Swapping side chains on a minibinder for an amidohydrolase

Our target is protein N-terminal glutamine amidohydrolase from Clupeocephala.

Target sequence: MYEEGISPEFTAITPPRADCVYTSCYCEENVWKLCEHIQSQGTCSLDEVYAVFISNENKSIPIWRQKSSRGSEPVIWDYHVVLLHFNPQAQSFVYDLDTTLPFPCPADVYSREAFRSDGVLKPEFRRQVRDVGVFVFV

Starting binder: QPIIFYLKGNQFIVLIQAREYMKNFKKYIKAAKYFIEFITEFSDEDDDDFYLYALEFFEKYFKKQ

Computed backbone of the complex, before any changes:
């Protein structure tokens, strides 16, 4: 449990989404700027923070709940970069500047909402971020 | 050990600790783009072969550990 007076569910490590440095289609740099903010403000240890590259074998990954989507359709990325905060209590929060989901978003909610199965993909190729929950540290 | 990835089906995630990402930004961006191109050539491989190729790629590209 965190220190008294601090809620782990609501302790953001970045500015509010509207105040973050953002350039459309520059997800790598946008995430770098988030890391820079965290380091300069000391909102948490950088050892708890990761840049996350997301893609698939087809270089064509559909992601739902994106600001640039048309209606409820996914946006198709060749790859996408988001920030992950993984705290010592094994709670995970995703910071995706391109999402219409909360900022931050609990990782299980993000996985479920951003990586929905679609009916046009074969079942053996439908995978969610949470379904790939075993990390290999090299 | 700054690079973490795992594979399930045809999707993958590469995690890079924030300190490494900030320190070696252009190197990691370049590596990630090469990796994405690399893995599209092996989309028909089974998961075990893919993992070995991915590990070999990152070890070759990032030999300083």
């Amino acid at each position: 449990m965190y220190e008294e007076g601090i809620s782990p569910e609501f302790t953001a490590i970045t500015p509010p989404r509207a105040d973050c440095v953002y350039t459309s289609c520059y997800c790598e740099e946008n995430v770098w700027k988030l890391c820079e903010h965290i380091q300069s403000q000391g909102t948490c240890s950088l050892d708890e923070v990761y840049a996350v590259f997301i893609s698939n074998e087809n270089k064509s990954i559909p992601i739902w709940r994106q600001k640039s989507s048309r209606g409820s359709e996914p946006v198709i990325w060749d790859y996408h970069v988001v920030l992950l905060h993984f705290n010592p209590q094994a709670q995970s929060f995703v910071y995706d500047l391109d999402t219409t989901l909360p900022f931050p978003c609990p990782a299980d909610v993000y996985s479920r909402e951003a990586f929905r199965s679609d009916g046009v993909l074969k079942p053996e190729f439908r995978r969610q971020v949470r379904d790939v929950g075993v990390f290999v540290f090299v | 050990q700054p690079i973490i990835f795992y594979l399930k089906g045809n999707q993958f995630i590469v995690l890079i600790q924030a300190r490494e990402y900030m320190k070696n930004f252009k190197k990691y961006i370049k590596a990630a783009k090469y990796f994405i191109e690399f893995i599209t050539e092996f989309s028909d491989e089974d998961d075990d072969d893919f993992y070995l190729y991915a590990l070999e790629f990152f070890e070759k590209y990032f030999k300083k550990q």

All the structures are computed, and every verdict on binding is a prediction rather than a measurement.

We begin with the binder swaps Y6F+Y21F, and computed binding stays about level. Without its hydroxyl, binder residue 21 loses a hydrogen bond to the backbone of target E28, but the ring still rests against target V31, W32, A51 and F53. Binder F6 only grazes the target. The starting design remains the parent, the one we build on.

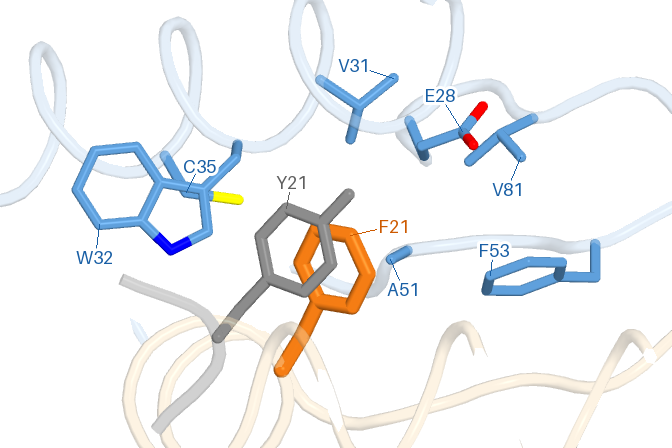
Y21F near target E28, W32 and F53, with the old side chain gray, the new one orange and the target's residues blue. Only one of the repeated predictions is pictured each time, with dashes for its possible hydrogen bonds; the text follows the consensus of the predictions, so the two can differ.

Y21W+F25I+I29V+F50Y also roughly ties with the parent in the prediction. Tryptophan keeps the hydrogen bond to target E28 and reaches target V81, but leaves V31 and F53. The smaller binder residues at 25 and 29 give up target E29 and F53, respectively. The binder shifts, and the parent stays.

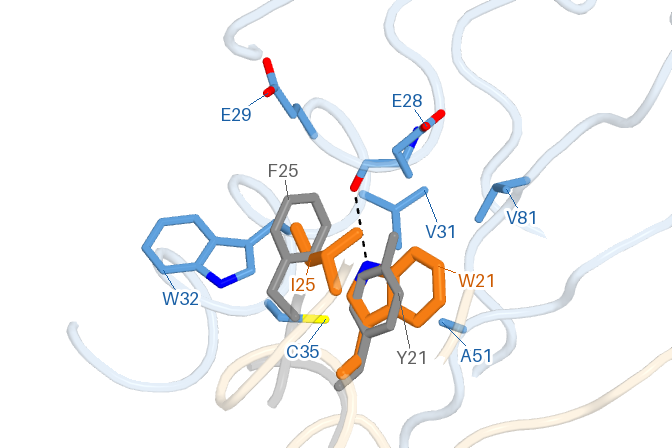
Y21W and F25I beside target E28, E29, W32 and V81.

Y6M makes no real difference to predicted binding. The tyrosine has no steady partner and the methionine merely brushes target E57, so little is traded and we keep the parent.

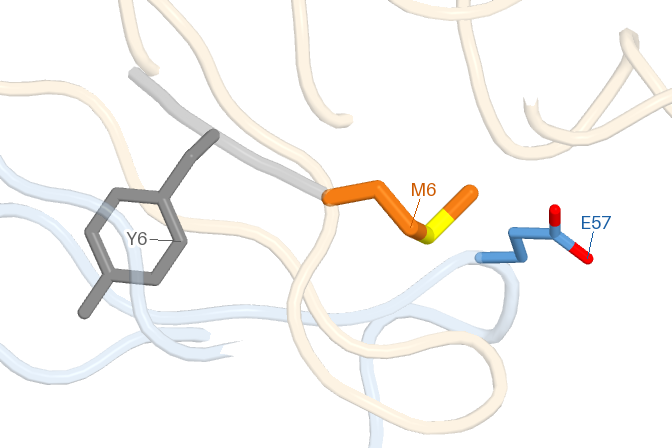
Y6M and target E57, with the old binder laid onto the new pose.

With Q1D+Y6R+Q11A+E37A, the prediction again hardly moves. Binder residue 11 loosens its hold on target I61, and residue 37 loses its salt bridge to target K59. In the shifted pose, binder Y51 gains a hydrogen bond to target E57, which may compensate. None of these swaps is kept.

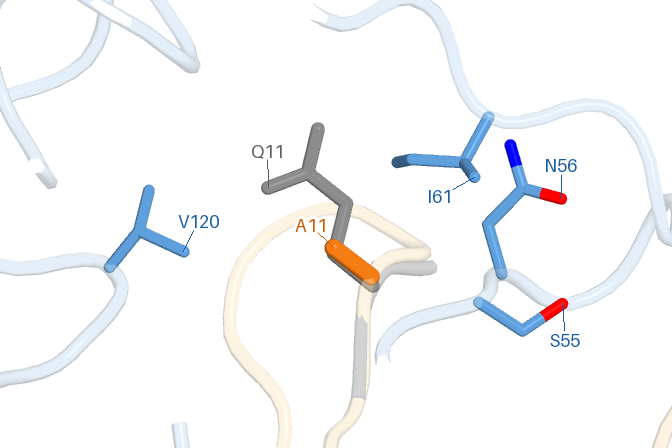
Q11A near target S55, N56 and I61, with the old binder laid onto the new pose.

Y6L+A18V comes out behind in the prediction. Binder L6 finds target V129 and V136. At the start of the binder's first helix, residue 18 keeps its backbone bond to target V49 but trades target L46 for Y50. A branched valine may fit this spot less comfortably than alanine, though we cannot separate the two swaps.

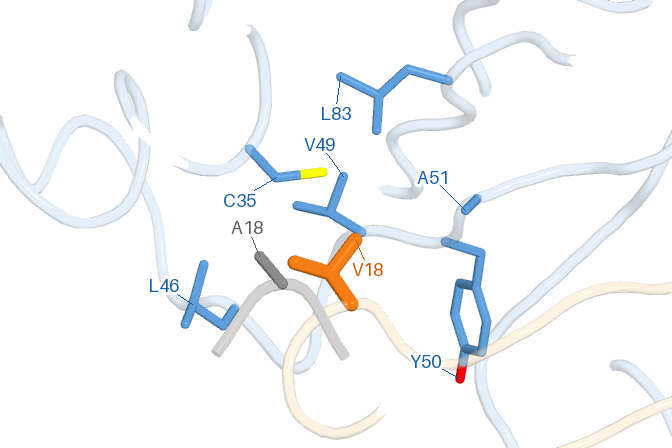
A18V among target C35, L46, V49 and Y50.

Y6F on its own is predicted to improve binding, and gives us a new parent. The pose shifts, but neither ring touches the target steadily, so the contacts do not explain the gain. Recall that this swap only broke even alongside Y21F, which suggests that the hydroxyl of binder Y21 is worth having.

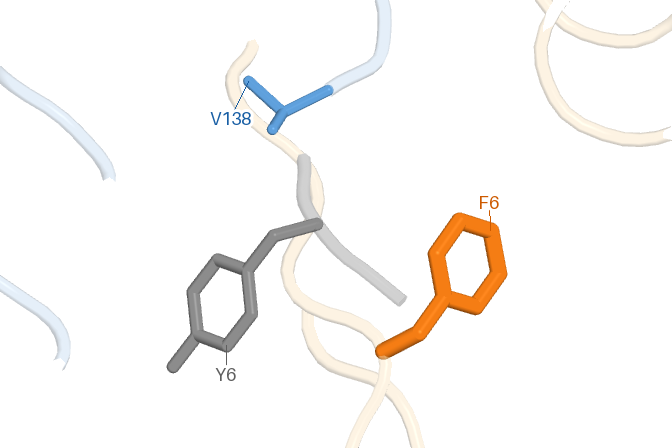
Y6F and target V138, with the old binder laid onto the new pose.

For I4F+F6N+A32G+F58N, computed binding goes down sharply. Of the original residues, only binder A32 has a steady partner, target F53, and glycine nearly loses it. Glycine also tends to weaken helices, and two aromatic side chains become polar, so the binder's own fold may be suffering.

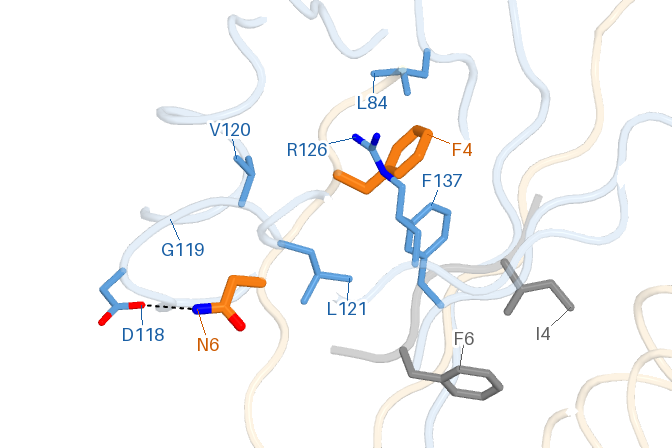
F6N and I4F with target L84, V120, L121 and F137, the old binder laid onto the new pose.

Q11I+V14I is more likely to bind, by the model, and becomes the parent. Both swaps lie on the binder's second strand, which pairs with a target strand. Binder I11 keeps target I61 and adds F115, while binder I14 keeps its backbone bond to target F53 and now packs against that residue too. Isoleucine suits strands and offers nonpolar surface to these nonpolar partners, so either swap could be helping.

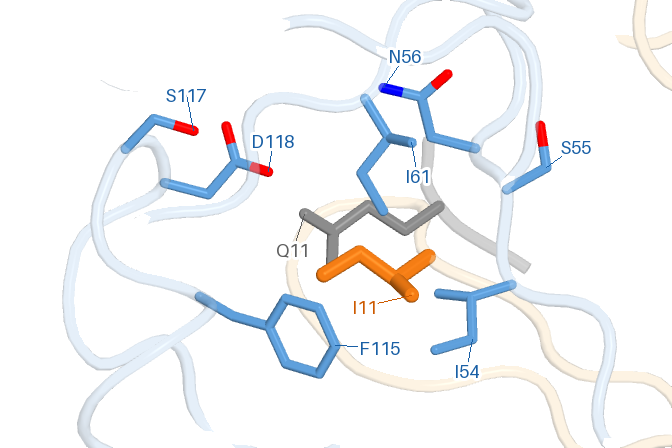
Q11I beside target I61 and F115.

K8I+M22L+Y51Q+E59D is predicted to impair binding. Binder residue 51 loses its hydrogen bond and packing with target E57, and residue 8 moves from target V120 to F125. Binder L22 keeps the methionine's partners and adds target L46. With the pose shifting too, we cannot yet assign the loss.

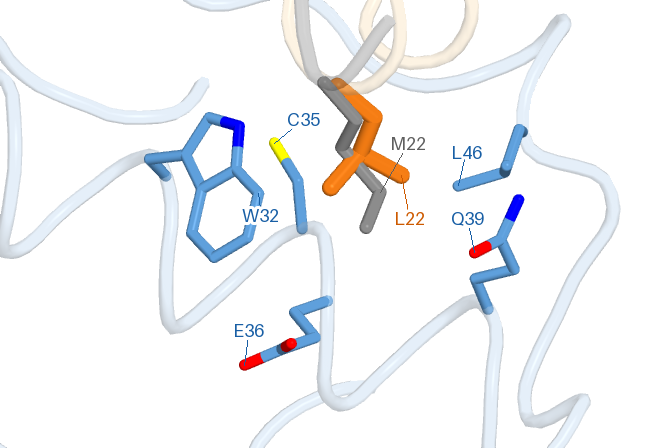
M22L among target W32, C35, E36, Q39 and L46.

K8I+Q17P+T40K+A54I comes out ahead in the prediction, and we carry all four forward. Locally, there is little to show for it: binder residue 8 leaves target V120, residue 40 leaves target K59, P17 still sits on target Y50, and I54 has no steady partner. But the binder resettles, its Q1 bonding to the backbone of target D47 and its P2 meeting target V136. The gain may come from this new seating.

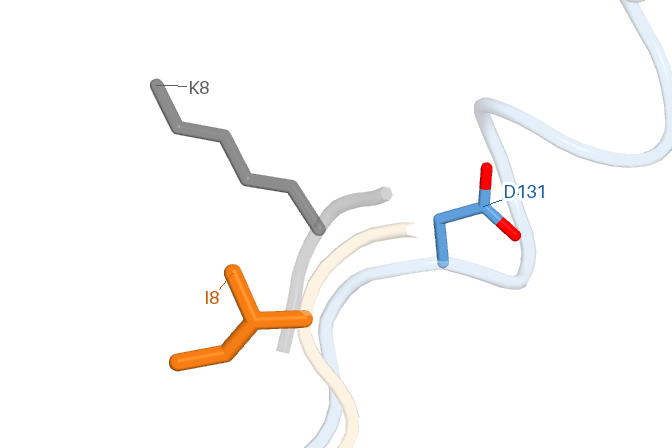
K8I and target D131, with the old binder laid onto the new pose.

I4G+A32F is less likely to bind, by the model. The new ring at binder position 32 reaches target Y79 as well as F53, yet binder F12 loses target F53 and binder F5 stops packing on target F135. The ring may crowd its neighbors, or glycine may loosen the first strand. The parent stays.

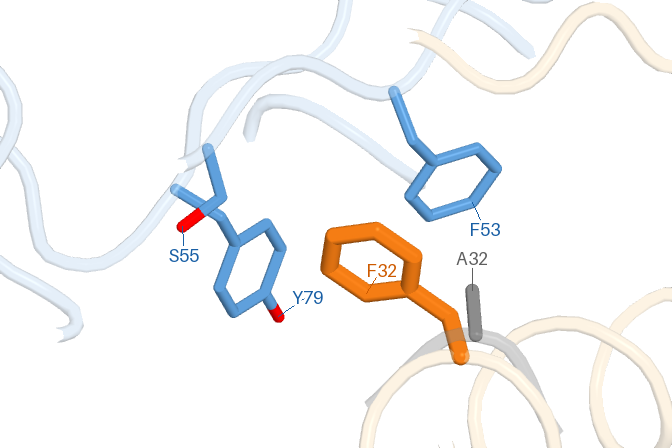
A32F next to target F53, S55 and Y79.

E37D leaves computed binding essentially unchanged. Both acids only skim target K59, so shortening this binder side chain seems to matter little, and the swap is not kept.

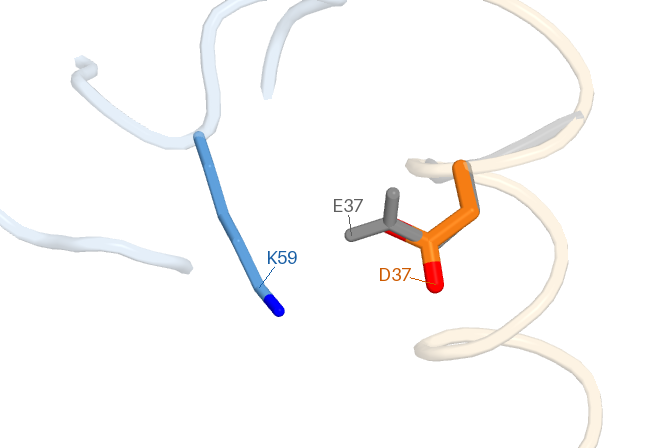
E37D near target K59.

P2V+I11E+I36D+F58M falls far behind in the prediction. Every swap costs nonpolar contact: binder residue 2 loses target V136 and V138, residue 11 loses F115, residue 36 loses F53 and S55, and residue 58 loses F137. Binder D36 does form a salt bridge with target K59, but an exposed charge pair is probably poor payment for all that packing.

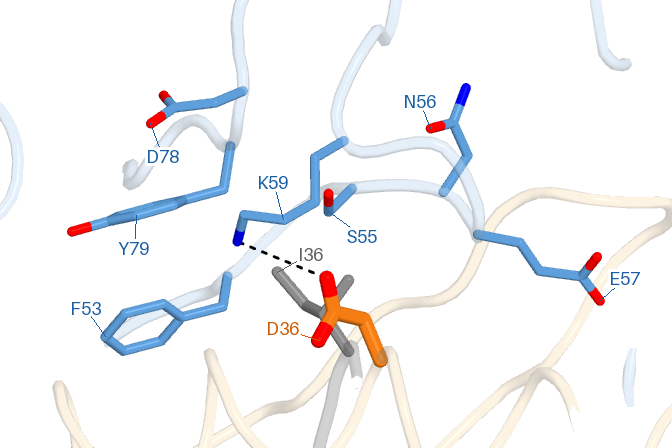
I36D with target F53, S55 and K59.

Under P2L+G9F+F25L+K40E, computed binding drops steeply. Binder L25 keeps target E28, E29 and W32, and binder F9 settles against target L121. However, binder residue 2 trades target V136 and V138 for F135, and binder Q1 again lets go of target D47. Replacing the loop's proline and glycine may disturb the backbone shape, though neither swap is tested alone.

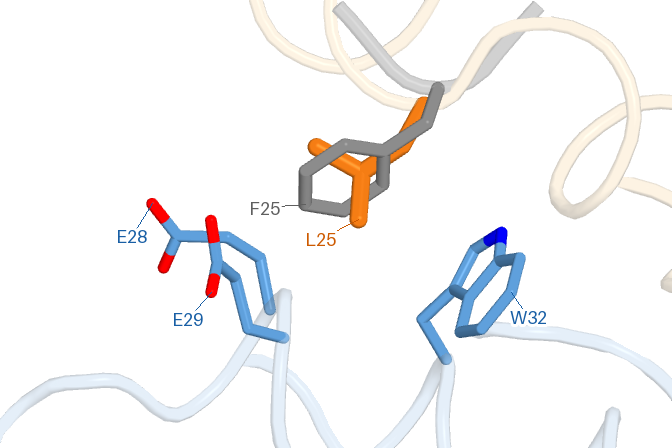
F25L against target E28, E29 and W32.

F5V+L7K+M22L+D47Q is predicted to bind less well than the parent. The binder's first strand slips: residue 5 moves its backbone bond from target F135 to V134, and residue 7 loses its bond to target G133. Binder residue 47 exchanges a salt bridge with target R130 for a hydrogen bond to the backbone of target V132. Any of this could contribute, as could the leucine at 22.

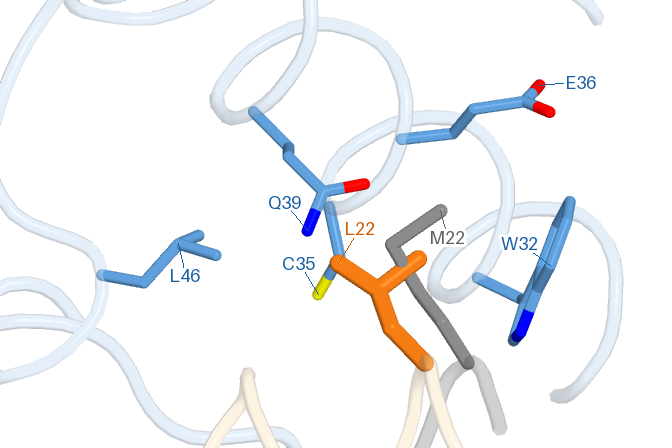
M22L surrounded by target W32, C35, E36, Q39 and L46.

M22L alone also comes out behind in the prediction, and here the swap is isolated. Leucine retains target W32, C35, E36 and Q39 and even adds L46, so the local contacts do not explain the loss. Perhaps slender, flexible methionine follows this target helix better than a branched side chain can. Touching more residues need not mean fitting better.

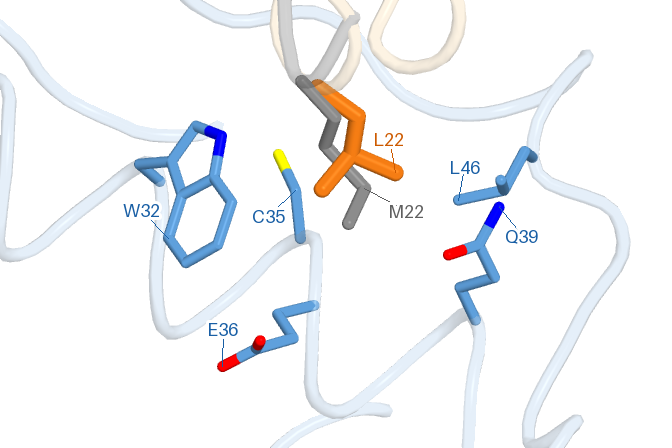
M22L with target W32, Q39 and L46.

With N10E+M22L+E45L+Y51Q, computed binding goes down. Binder E10 picks up target F125, L45 has no steady partner, and residue 51 leaves target F135 for V134. Binder F5 loses its packing on target F135 as well. Since M22L is unfavorable by itself, we cannot tell what the other swaps contribute.

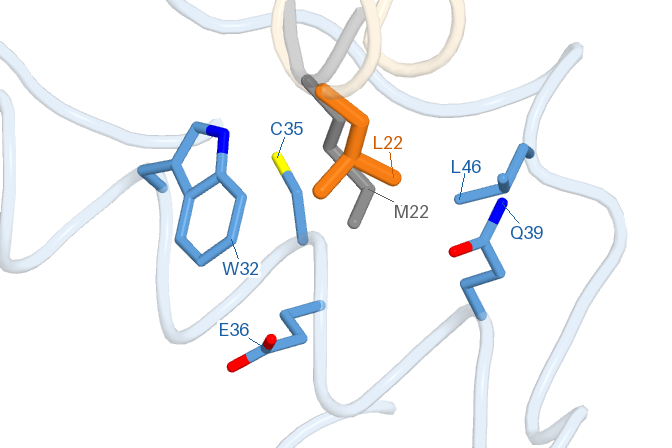
M22L near target C35, E36 and L46.

The best design overall is therefore the start plus Y6F+K8I+Q11I+V14I+Q17P+T40K+A54I. It is predicted to bind far better than the start, and its modelled interface is a confident one.

Final binder: QPIIFFLIGNIFIILIPAREYMKNFKKYIKAAKYFIEFIKEFSDEDDDDFYLYILEFFEKYFKKQ

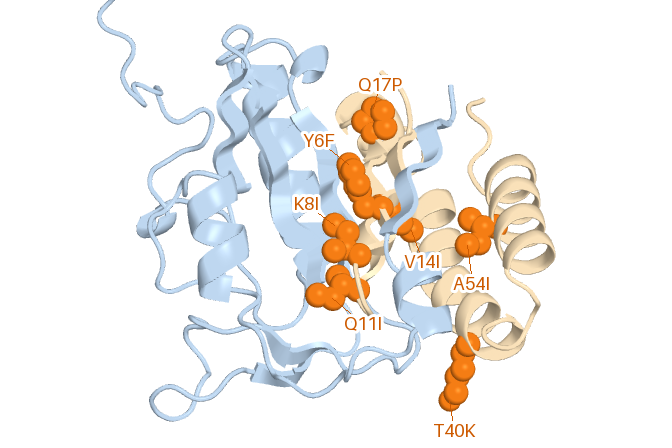
The final complex, with the target pale blue, the binder pale orange and the side chains that differ from the start as orange spheres.

So what does this target want? The predictions favor a binder that pairs backbone with it in two places: binder residues 12, 14, 16 and 18 along target S55, F53, A51 and V49, and binder residues 3, 5 and 7 along target F137, F135 and G133. Around those strands they favor nonpolar side chains. Isoleucines at binder positions 11 and 14, which arrive together, meet target I61, F115 and F53. Binder F12 and I36 also cover target F53, while binder F5, Y51, L55 and F58 cover target F135 and F137. Phenylalanine is preferred at binder position 6.

Against the target helix around W32, the predictions favor methionine at binder position 22 and, less directly, a ring that can donate a hydrogen bond at 21. The best design also keeps alanines at 18 and 32, proline at 2, and salt bridges from binder R19 to target D47 and from binder D47 to target R130. The acid at binder position 37 appears to matter little.

The clearest thing the predictions advise against is leucine at binder position 22. From combined swaps, and so with less certainty, they also disfavor acids at 11 and 36, replacing P2 or A32, enlarging A18, and changes that pull the binder's first strand out of register.